# Interface edits in a nanobody against a DUF982 protein

## The starting interface

The starting design is a 119-residue nanobody (VHH) that sits on a largely helical surface of a DUF982 domain-containing protein from the Rhizobium/Agrobacterium group. All structures are computed models, and all binding outcomes are predictions drawn from them, not measurements.

Target: MTTSELKVAVRPLHVEIDGVGRYRQVFSVDDLAALLLGGGWPQSAKADPAFHRALATSLDAMELYIDPETAREAFVRAAHAAGMHVLPDDMAEMRKAG

Starting design: EVQLQESGGGLVQAGGSLRLSCAASGRTSSIITMGWFRQAPGKEREFVAEIIVRHGITYYADSVKGRFTISRDNAKNTVYLQMNSLKPEDTAVYYCAAQAISGKIEQYWGQGTQVTVSS

Predicted complex (target, then binder):
Amino acid sequence: MTTSELKVAVRPLHVEIDGVGRYRQVFSVDDLAALLLGGGWPQSAKADPAFHRALATSLDAMELYIDPETAREAFVRAAHAAGMHVLPDDMAEMRKAG
Amino acid sequence: EVQLQESGGGLVQAGGSLRLSCAASGRTSSIITMGWFRQAPGKEREFVAEIIVRHGITYYADSVKGRFTISRDNAKNTVYLQMNSLKPEDTAVYYCAAQAISGKIEQYWGQGTQVTVSS
């Protein structure tokens, strides 16, 4: 935290957004919104309702209108719809495949 | 919990315009997105347009970009779909949709309004 304004914390995750097997760590709903709006999020995925829910909930959670866990759950679904893995959330399914 | 009522559908010639309306009632403060989907006979329901209500951010399906505009009247909990340069392939039942928080995210649908575009 480099400012006087605190970010809204979320249960941490790593999302596969920087390439195959390359994960970026997320600690806040602010980080979720930044990833959804950033250039790394696939443009074709932005037409998916899962993406719209994730962005709406992340922005609302930053403003304390909803629980950050709701934004996190929506983000994980949006990441999956875009073909990205999320850790630790996907570990059980990844072990089953392996 | 949330009720959605569409209006404005009808028969129009190709190249024409229609404006659809969707009024939300009930627990409208819990709504996070509103939008439009459509379903042509024998096809799956497809996304058309959506607005993130608190922030005004809009998204469109590629097939309607530049022709359709979604907007919202915050005071009335109503969204509009302005449909210009209509084509026969836009013929479908148009459904208003809303996502709302009631512990978890819930999807609500209107009953649908028919849009028929004749060539």

Numbering is sequential along each chain. The binder's CDR2 loop lies along the target helix from Phe51 to Asp60, with CDR1 beside it at target Ala56. CDR3 reaches target Arg53, Thr57, Ile66 and Thr70, while the binder's framework residues Phe37 and Phe47 cover target Ala47, Pro49 and His52.

Every edit is in the binder. Each trial is compared with the parent, the best design so far.

## CDR2 and its neighbours along the helix

Trial 1, p.Ile32Val/p.Arg54Val, changes an isoleucine resting on target Ala56 and an arginine that forms a salt bridge with target Asp60 and lies against Tyr65. Given these edits, the variant is expected to fall far short of the parent in binding. No reliable pose emerges. Valine cannot form the salt bridge, a plausible cause.

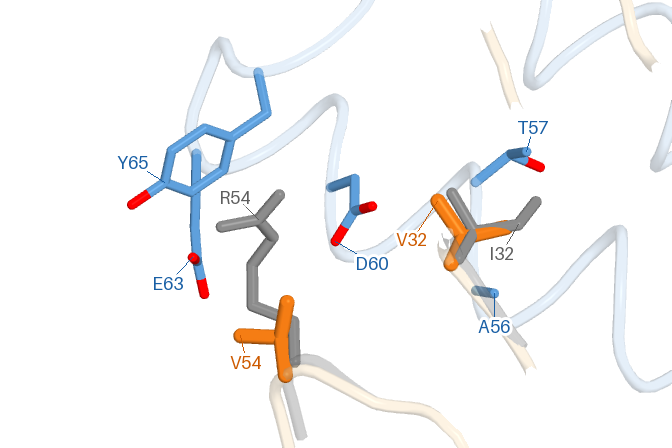
p.Ile32Val/p.Arg54Val overlaid on the parent's pose, with old side chains gray, new ones orange, and target residues, including Ala56, Asp60 and Tyr65, blue. Only one of the repeated predictions is pictured each time, with dashes for its possible hydrogen bonds; the text counts only contacts that most of the models share.

Trial 2, p.Arg54Ser/p.Tyr59Phe/p.Gly103Phe, replaces that arginine, a tyrosine against target Phe51, His52 and Leu55, and a glycine without lasting contact. The predicted grip is looser than before. Binder Phe59 keeps the tyrosine's contacts, and Phe103 finds no stable partner. Binder Ser54 hydrogen-bonds to target Asp60, but binder His55 stops doing so, suggesting a weaker hold on that carboxylate.

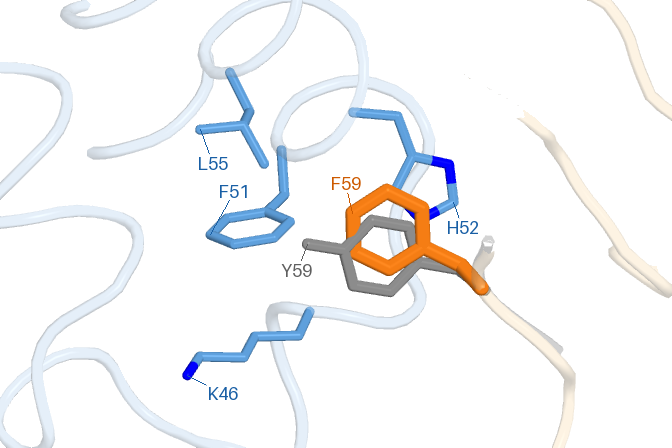
p.Tyr59Phe beside target Phe51, His52 and Leu55.

Trial 3, p.Ile52Tyr/p.Arg54Ser/p.His55Tyr, alters an isoleucine on target Leu55 and Ala56, the bridging arginine, and a histidine contacting target Leu59 and Asp60. Relative to the parent, it is predicted to bind far worse. Its placement is uncertain. The tyrosines may crowd the helix, compounding the loss of charge.

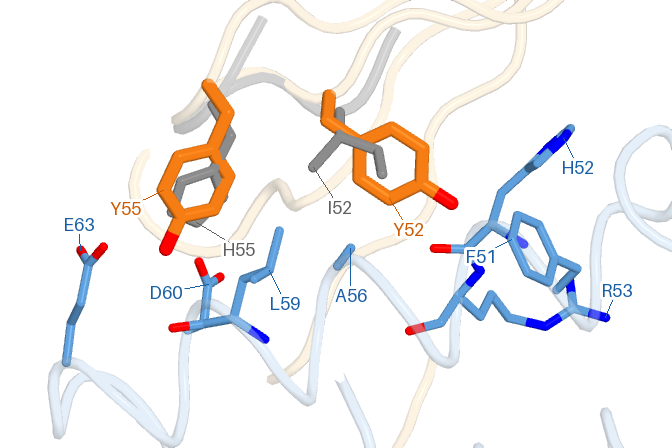
p.Ile52Tyr/p.His55Tyr overlaid on the parent's pose near target Ala56, Leu59 and Asp60.

Trial 4, p.His55Gly/p.Gln99Leu, replaces side chains that hydrogen-bond to target Asp60 and Arg53, respectively. Computed affinity comes out far behind the parent's, with no dependable pose. Neither replacement offers a side-chain hydrogen bond, which may explain the drop.

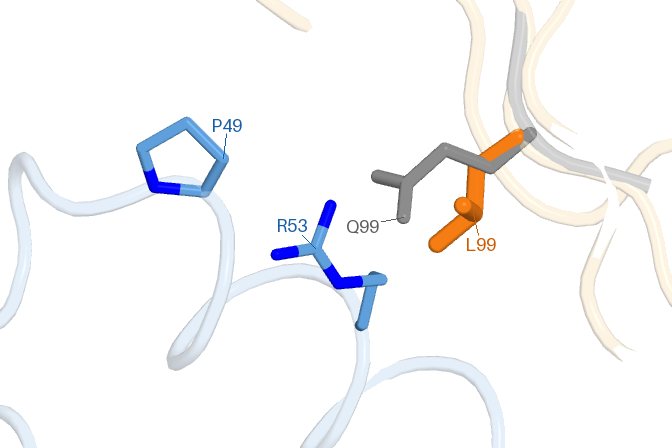
p.Gln99Leu overlaid on the parent's pose near target Pro49 and Arg53.

Trial 5, p.Ile52Phe/p.Arg54Gly, changes the contact with target Leu55 and Ala56 and the bridge to Asp60. The variant is expected to bind far less well than the parent. The model cannot place it securely, perhaps because the ring is too bulky or because glycine offers no charge.

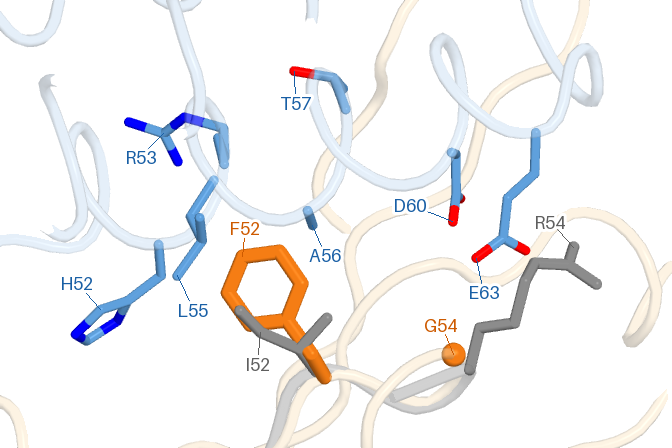
p.Ile52Phe/p.Arg54Gly overlaid on the parent's pose near target Leu55, Ala56 and Asp60.

Trial 6, p.Arg54Ile/p.Gln99Thr, exchanges polar partners of target Asp60 and Arg53. The modelled grip is far looser, and the pose is unresolved. Isoleucine cannot pair with a carboxylate, and threonine may lack glutamine's reach.

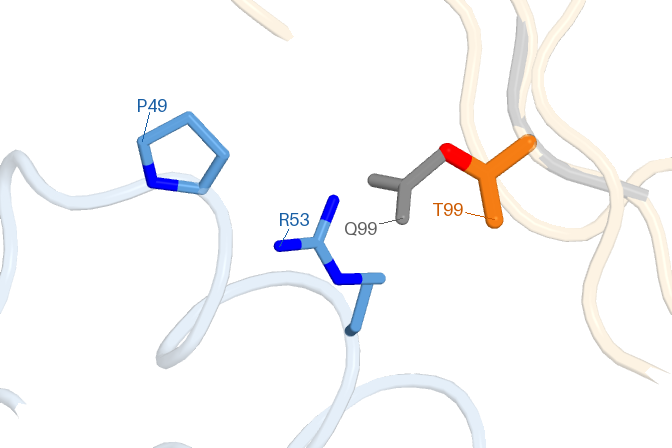
p.Gln99Thr overlaid on the parent's pose near target Pro49 and Arg53.

Trial 7, p.Ile52Leu/p.Lys104Gly, changes the isoleucine on target Leu55 and Ala56 and a lysine with no persistent contact. It is predicted to bind better and becomes the parent. Binder Leu52 keeps those contacts and adds target His52, while binder Gly104 has no steady partner. Leucine branches farther from the backbone and may fit the helix better, although either edit could be responsible.

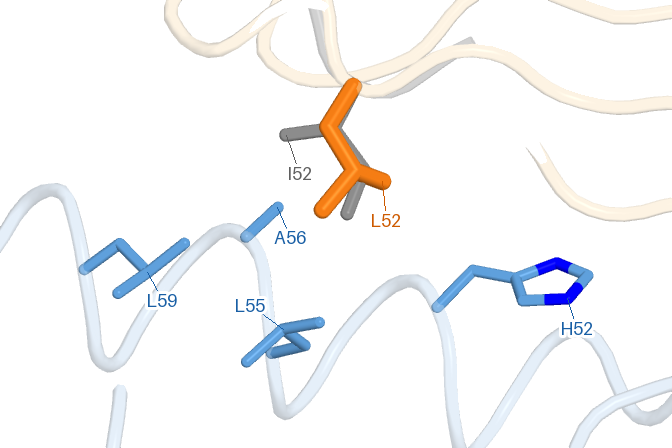
p.Ile52Leu beside target His52, Leu55 and Ala56.

## The hydrophobic contacts and their borders

Trial 8, p.Arg54Gly/p.Ile105Phe, replaces the arginine paired with target Asp60 and an isoleucine against target Arg53 and Thr70. Predicted affinity falls far behind the new parent's. No pose is trustworthy, and the missing salt bridge may account for this whatever the phenylalanine does.

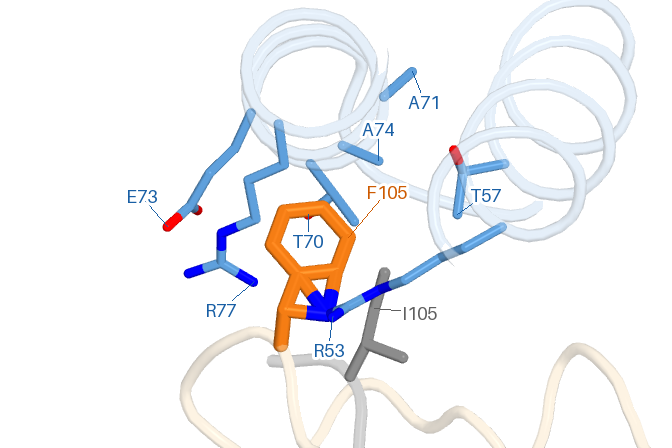
p.Ile105Phe beside target Arg53, Thr70 and Arg77.

Trial 9, p.Leu52Ile/p.His55Tyr, reverts the leucine on target His52, Leu55 and Ala56 and replaces a histidine that in this parent touches target Leu59. Binding is expected to fall far short of the parent's, and placement is uncertain. Because the starting design accommodates Ile52, the larger tyrosine is the likelier cause.

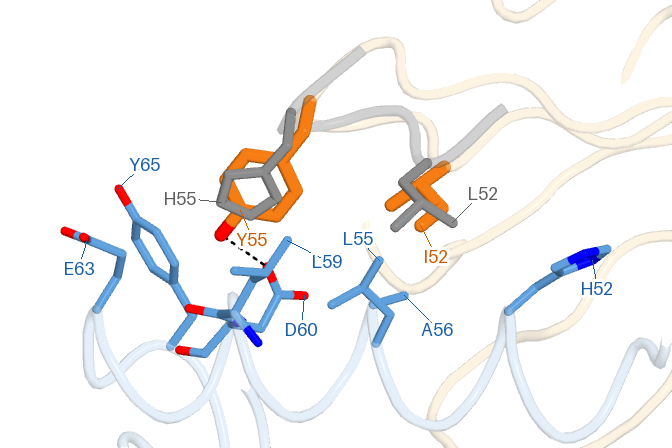
p.Leu52Ile/p.His55Tyr beside target Leu55, Leu59 and Asp60.

Trial 10, p.Ile32Tyr/p.Tyr59Asn, alters the isoleucine on target Ala56 and the tyrosine now spanning target Lys46, Phe51, His52 and Leu55. The computed grip is far looser, with no settled pose. Asparagine probably cannot cover the ring's broad footprint, and binder Tyr32 may be too large.

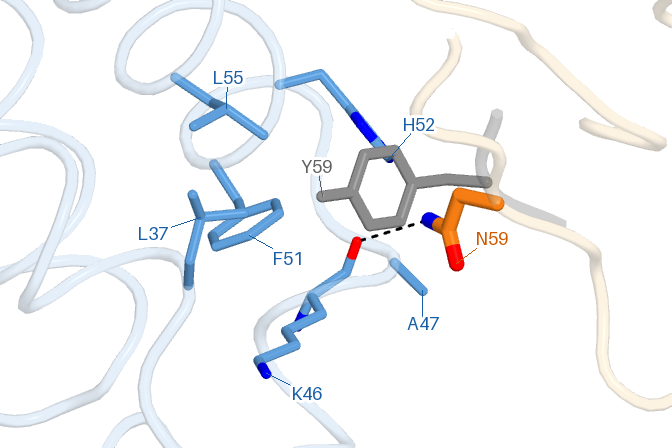
p.Tyr59Asn beside target Lys46, Phe51, His52 and Leu55.

Trial 11, p.Ile57Arg/p.Tyr59Trp/p.Ile105Val, changes an isoleucine grazing target Leu55 and Leu59, the same tyrosine, and the isoleucine on target Arg53 and Thr70. Relative to the parent, predicted binding is far worse. New contacts cannot be assigned, but a charge beside the leucines or an oversized ring could be responsible.

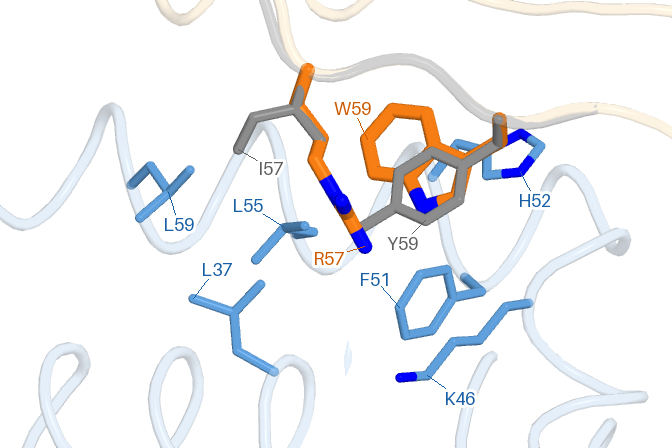
p.Ile57Arg/p.Tyr59Trp overlaid on the parent's pose near target Phe51, Leu55 and Leu59.

Trial 12, p.Tyr59Asn/p.Ile101Gln, replaces the tyrosine on the target's Phe51 patch and an isoleucine brushing target Ile66 and Thr70. Modelled affinity comes out far behind, without a reliable pose. Both edits trade nonpolar surface for an amide, which probably suits these patches poorly.

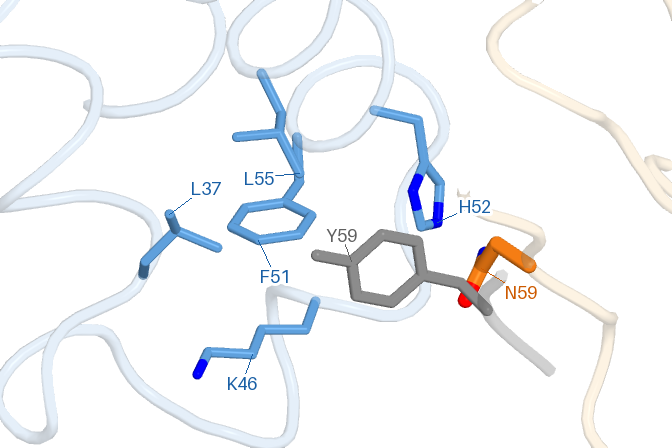
p.Tyr59Asn beside target Leu37, Phe51 and Leu55.

Trial 13, p.Leu52Val/p.Tyr59Ile/p.Ile105Leu, changes residues that share target His52 and Leu55, plus the contact with target Arg53 and Thr70. The variant is expected to bind far more weakly than the parent. Its pose is unresolved. All the replacements are hydrophobic, suggesting that size and shape also matter.

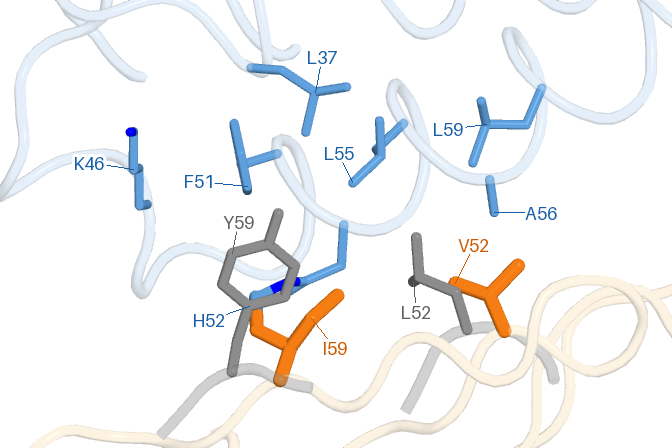
p.Leu52Val/p.Tyr59Ile beside target Phe51, His52 and Leu55.

Trial 14, p.Glu50Asp/p.Arg54Tyr/p.Ile57Leu, alters a glutamate hydrogen-bonded to target His52, the bridging arginine, and the isoleucine skimming target Leu55 and Leu59. The predicted grip is far looser, and no clear arrangement emerges. Losing the salt bridge is again a plausible cause, and aspartate's shorter reach may contribute.

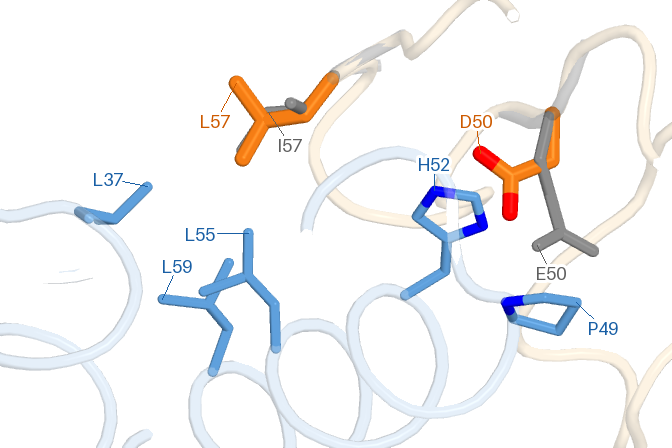
p.Glu50Asp/p.Ile57Leu overlaid on the parent's pose near target His52, Leu55 and Leu59.

Trial 15, p.Ile32Val/p.Leu52Tyr, changes residues that both touch target Ala56. Relative to the parent, it is predicted to bind far worse. The model finds no convincing placement. As in trials 3 and 5, a ring at binder position 52 may crowd the helix, though it is never tested alone.

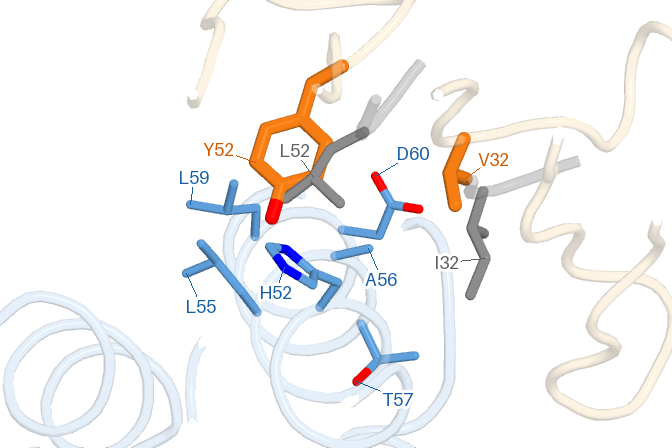
p.Ile32Val/p.Leu52Tyr beside target Leu55, Ala56 and Thr57.

## The surface around target Arg53 and Ile66

Trial 16, p.Arg54Lys/p.Ile101Arg, replaces the arginine on target Asp60 and Tyr65 and the isoleucine at the edge of target Ile66 and Thr70. Computed affinity comes out far behind, with an uncertain pose. Lysine retains the charge, so either arginine's geometry matters or a new charge near target Ile66 is costly, or both.

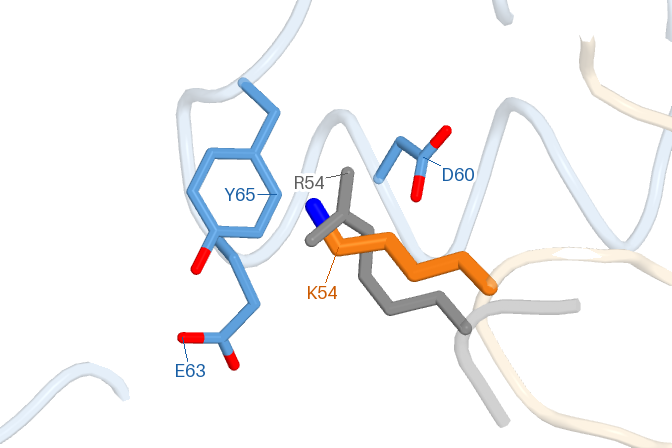
p.Arg54Lys beside target Asp60, Glu63 and Tyr65.

Trial 17, p.Ile32Leu/p.Glu106Gly, changes the isoleucine on target Ala56 and a glutamate without lasting contact. The variant is expected to surpass the parent in binding, and both edits carry forward. Binder Leu32 shifts onto target Arg53 and Thr57, binder Gly106 grazes target Arg53, and binder Gln99 gains a hydrogen bond to the backbone of target Pro49. A closer fit around the arginine may underlie the joint gain.

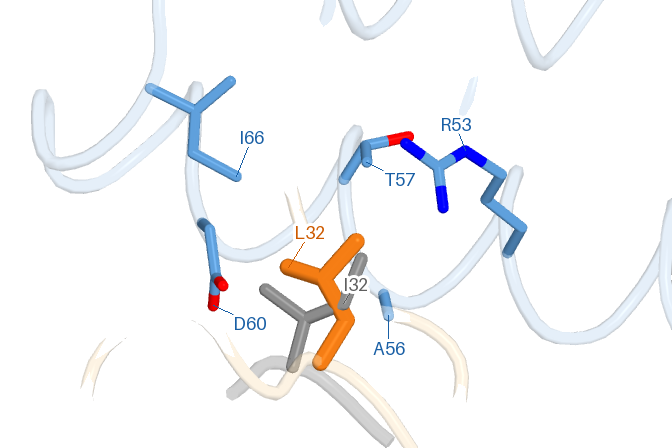
p.Ile32Leu beside target Arg53, Ala56 and Thr57.

Trial 18, p.Ile57Ala/p.Ala100Ile/p.Gly106Thr, alters a glancing contact with target Leu59, an alanine whose backbone hydrogen-bonds to target Arg53, and the glycine near that arginine. The modelled grip is far looser, and the pose is unreliable. The old contacts do not readily explain so large a loss.

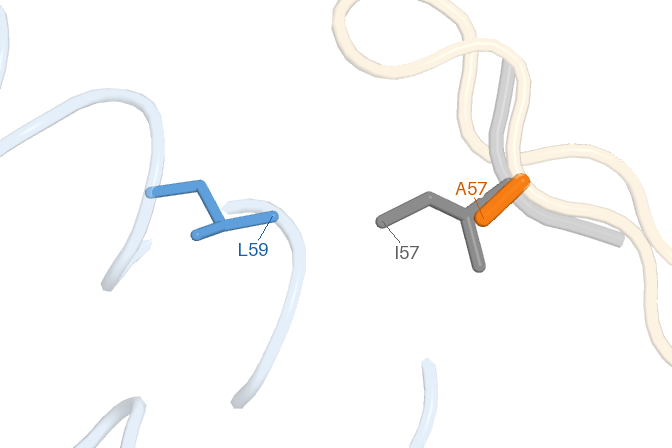
p.Ile57Ala overlaid on the parent's pose near target Leu59.

Trial 19, p.Glu50Thr/p.Ala100Ile/p.Ile101Leu, changes a glutamate now simply resting on target His52, the same alanine, and an isoleucine on target Ile66. It is predicted to bind better than the parent, and all three edits are kept. Each position retains its contact, and binder Leu101 adds a backbone hydrogen bond to target Arg53, a possible source of the gain. Binder Ile100 is tolerated here, which points toward Ala57 or Thr106 as the difficulty in trial 18.

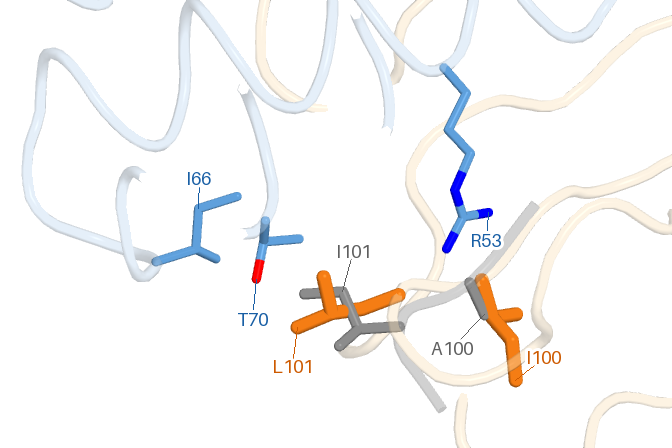
p.Ala100Ile/p.Ile101Leu beside target Arg53, Ile66 and Thr70.

## The whole interface

The best design comes from trial 19 and carries p.Ile32Leu/p.Glu50Thr/p.Ile52Leu/p.Ala100Ile/p.Ile101Leu/p.Lys104Gly/p.Glu106Gly. It is predicted to bind far better than the starting design, and its interface is modelled with confidence.

Final design: EVQLQESGGGLVQAGGSLRLSCAASGRTSSILTMGWFRQAPGKEREFVATILVRHGITYYADSVKGRFTISRDNAKNTVYLQMNSLKPEDTAVYYCAAQILSGGIGQYWGQGTQVTVSS

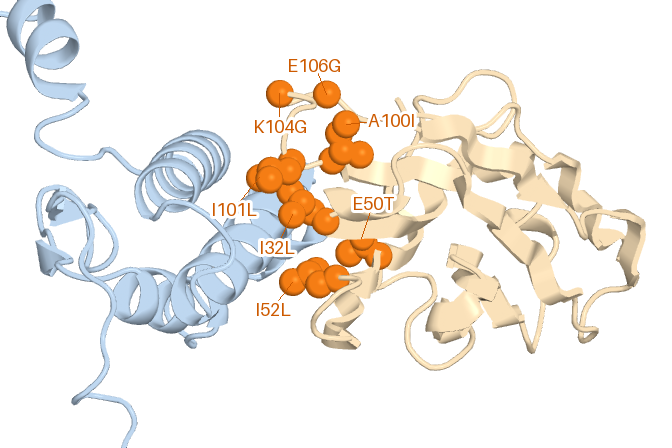
The final complex, with the target pale blue, the binder pale orange and side chains that differ from the start as orange spheres.

The predictions favor a binder that covers the helix with closely fitting side chains and engages target Asp60 and Arg53. Because every trial combines edits, preferences at single positions remain inferences.

In the binder's CDR2, they favor Arg54 and His55 as partners for target Asp60. They also favor leucine at position 52 over target Leu55 and Ala56, and tyrosine at 59 across target Lys46, Phe51, His52 and Leu55. Position 50 need not be acidic, since threonine also meets target His52. The framework phenylalanines keep their contacts but are untested.

Around target Arg53, the favored binder has Leu32 and Gln99 alongside the arginine, with backbone hydrogen bonds from positions 100, 101 and 104. Glycines at 104 and 106 may help CDR3 adopt that shape, and an aliphatic side chain at 101 suits target Ile66.

The predictions disfavor variants that replace binder Arg54, His55, Tyr59 or Gln99, put an aromatic ring at 32 or 52, or bring polar or charged side chains to 57 or 101.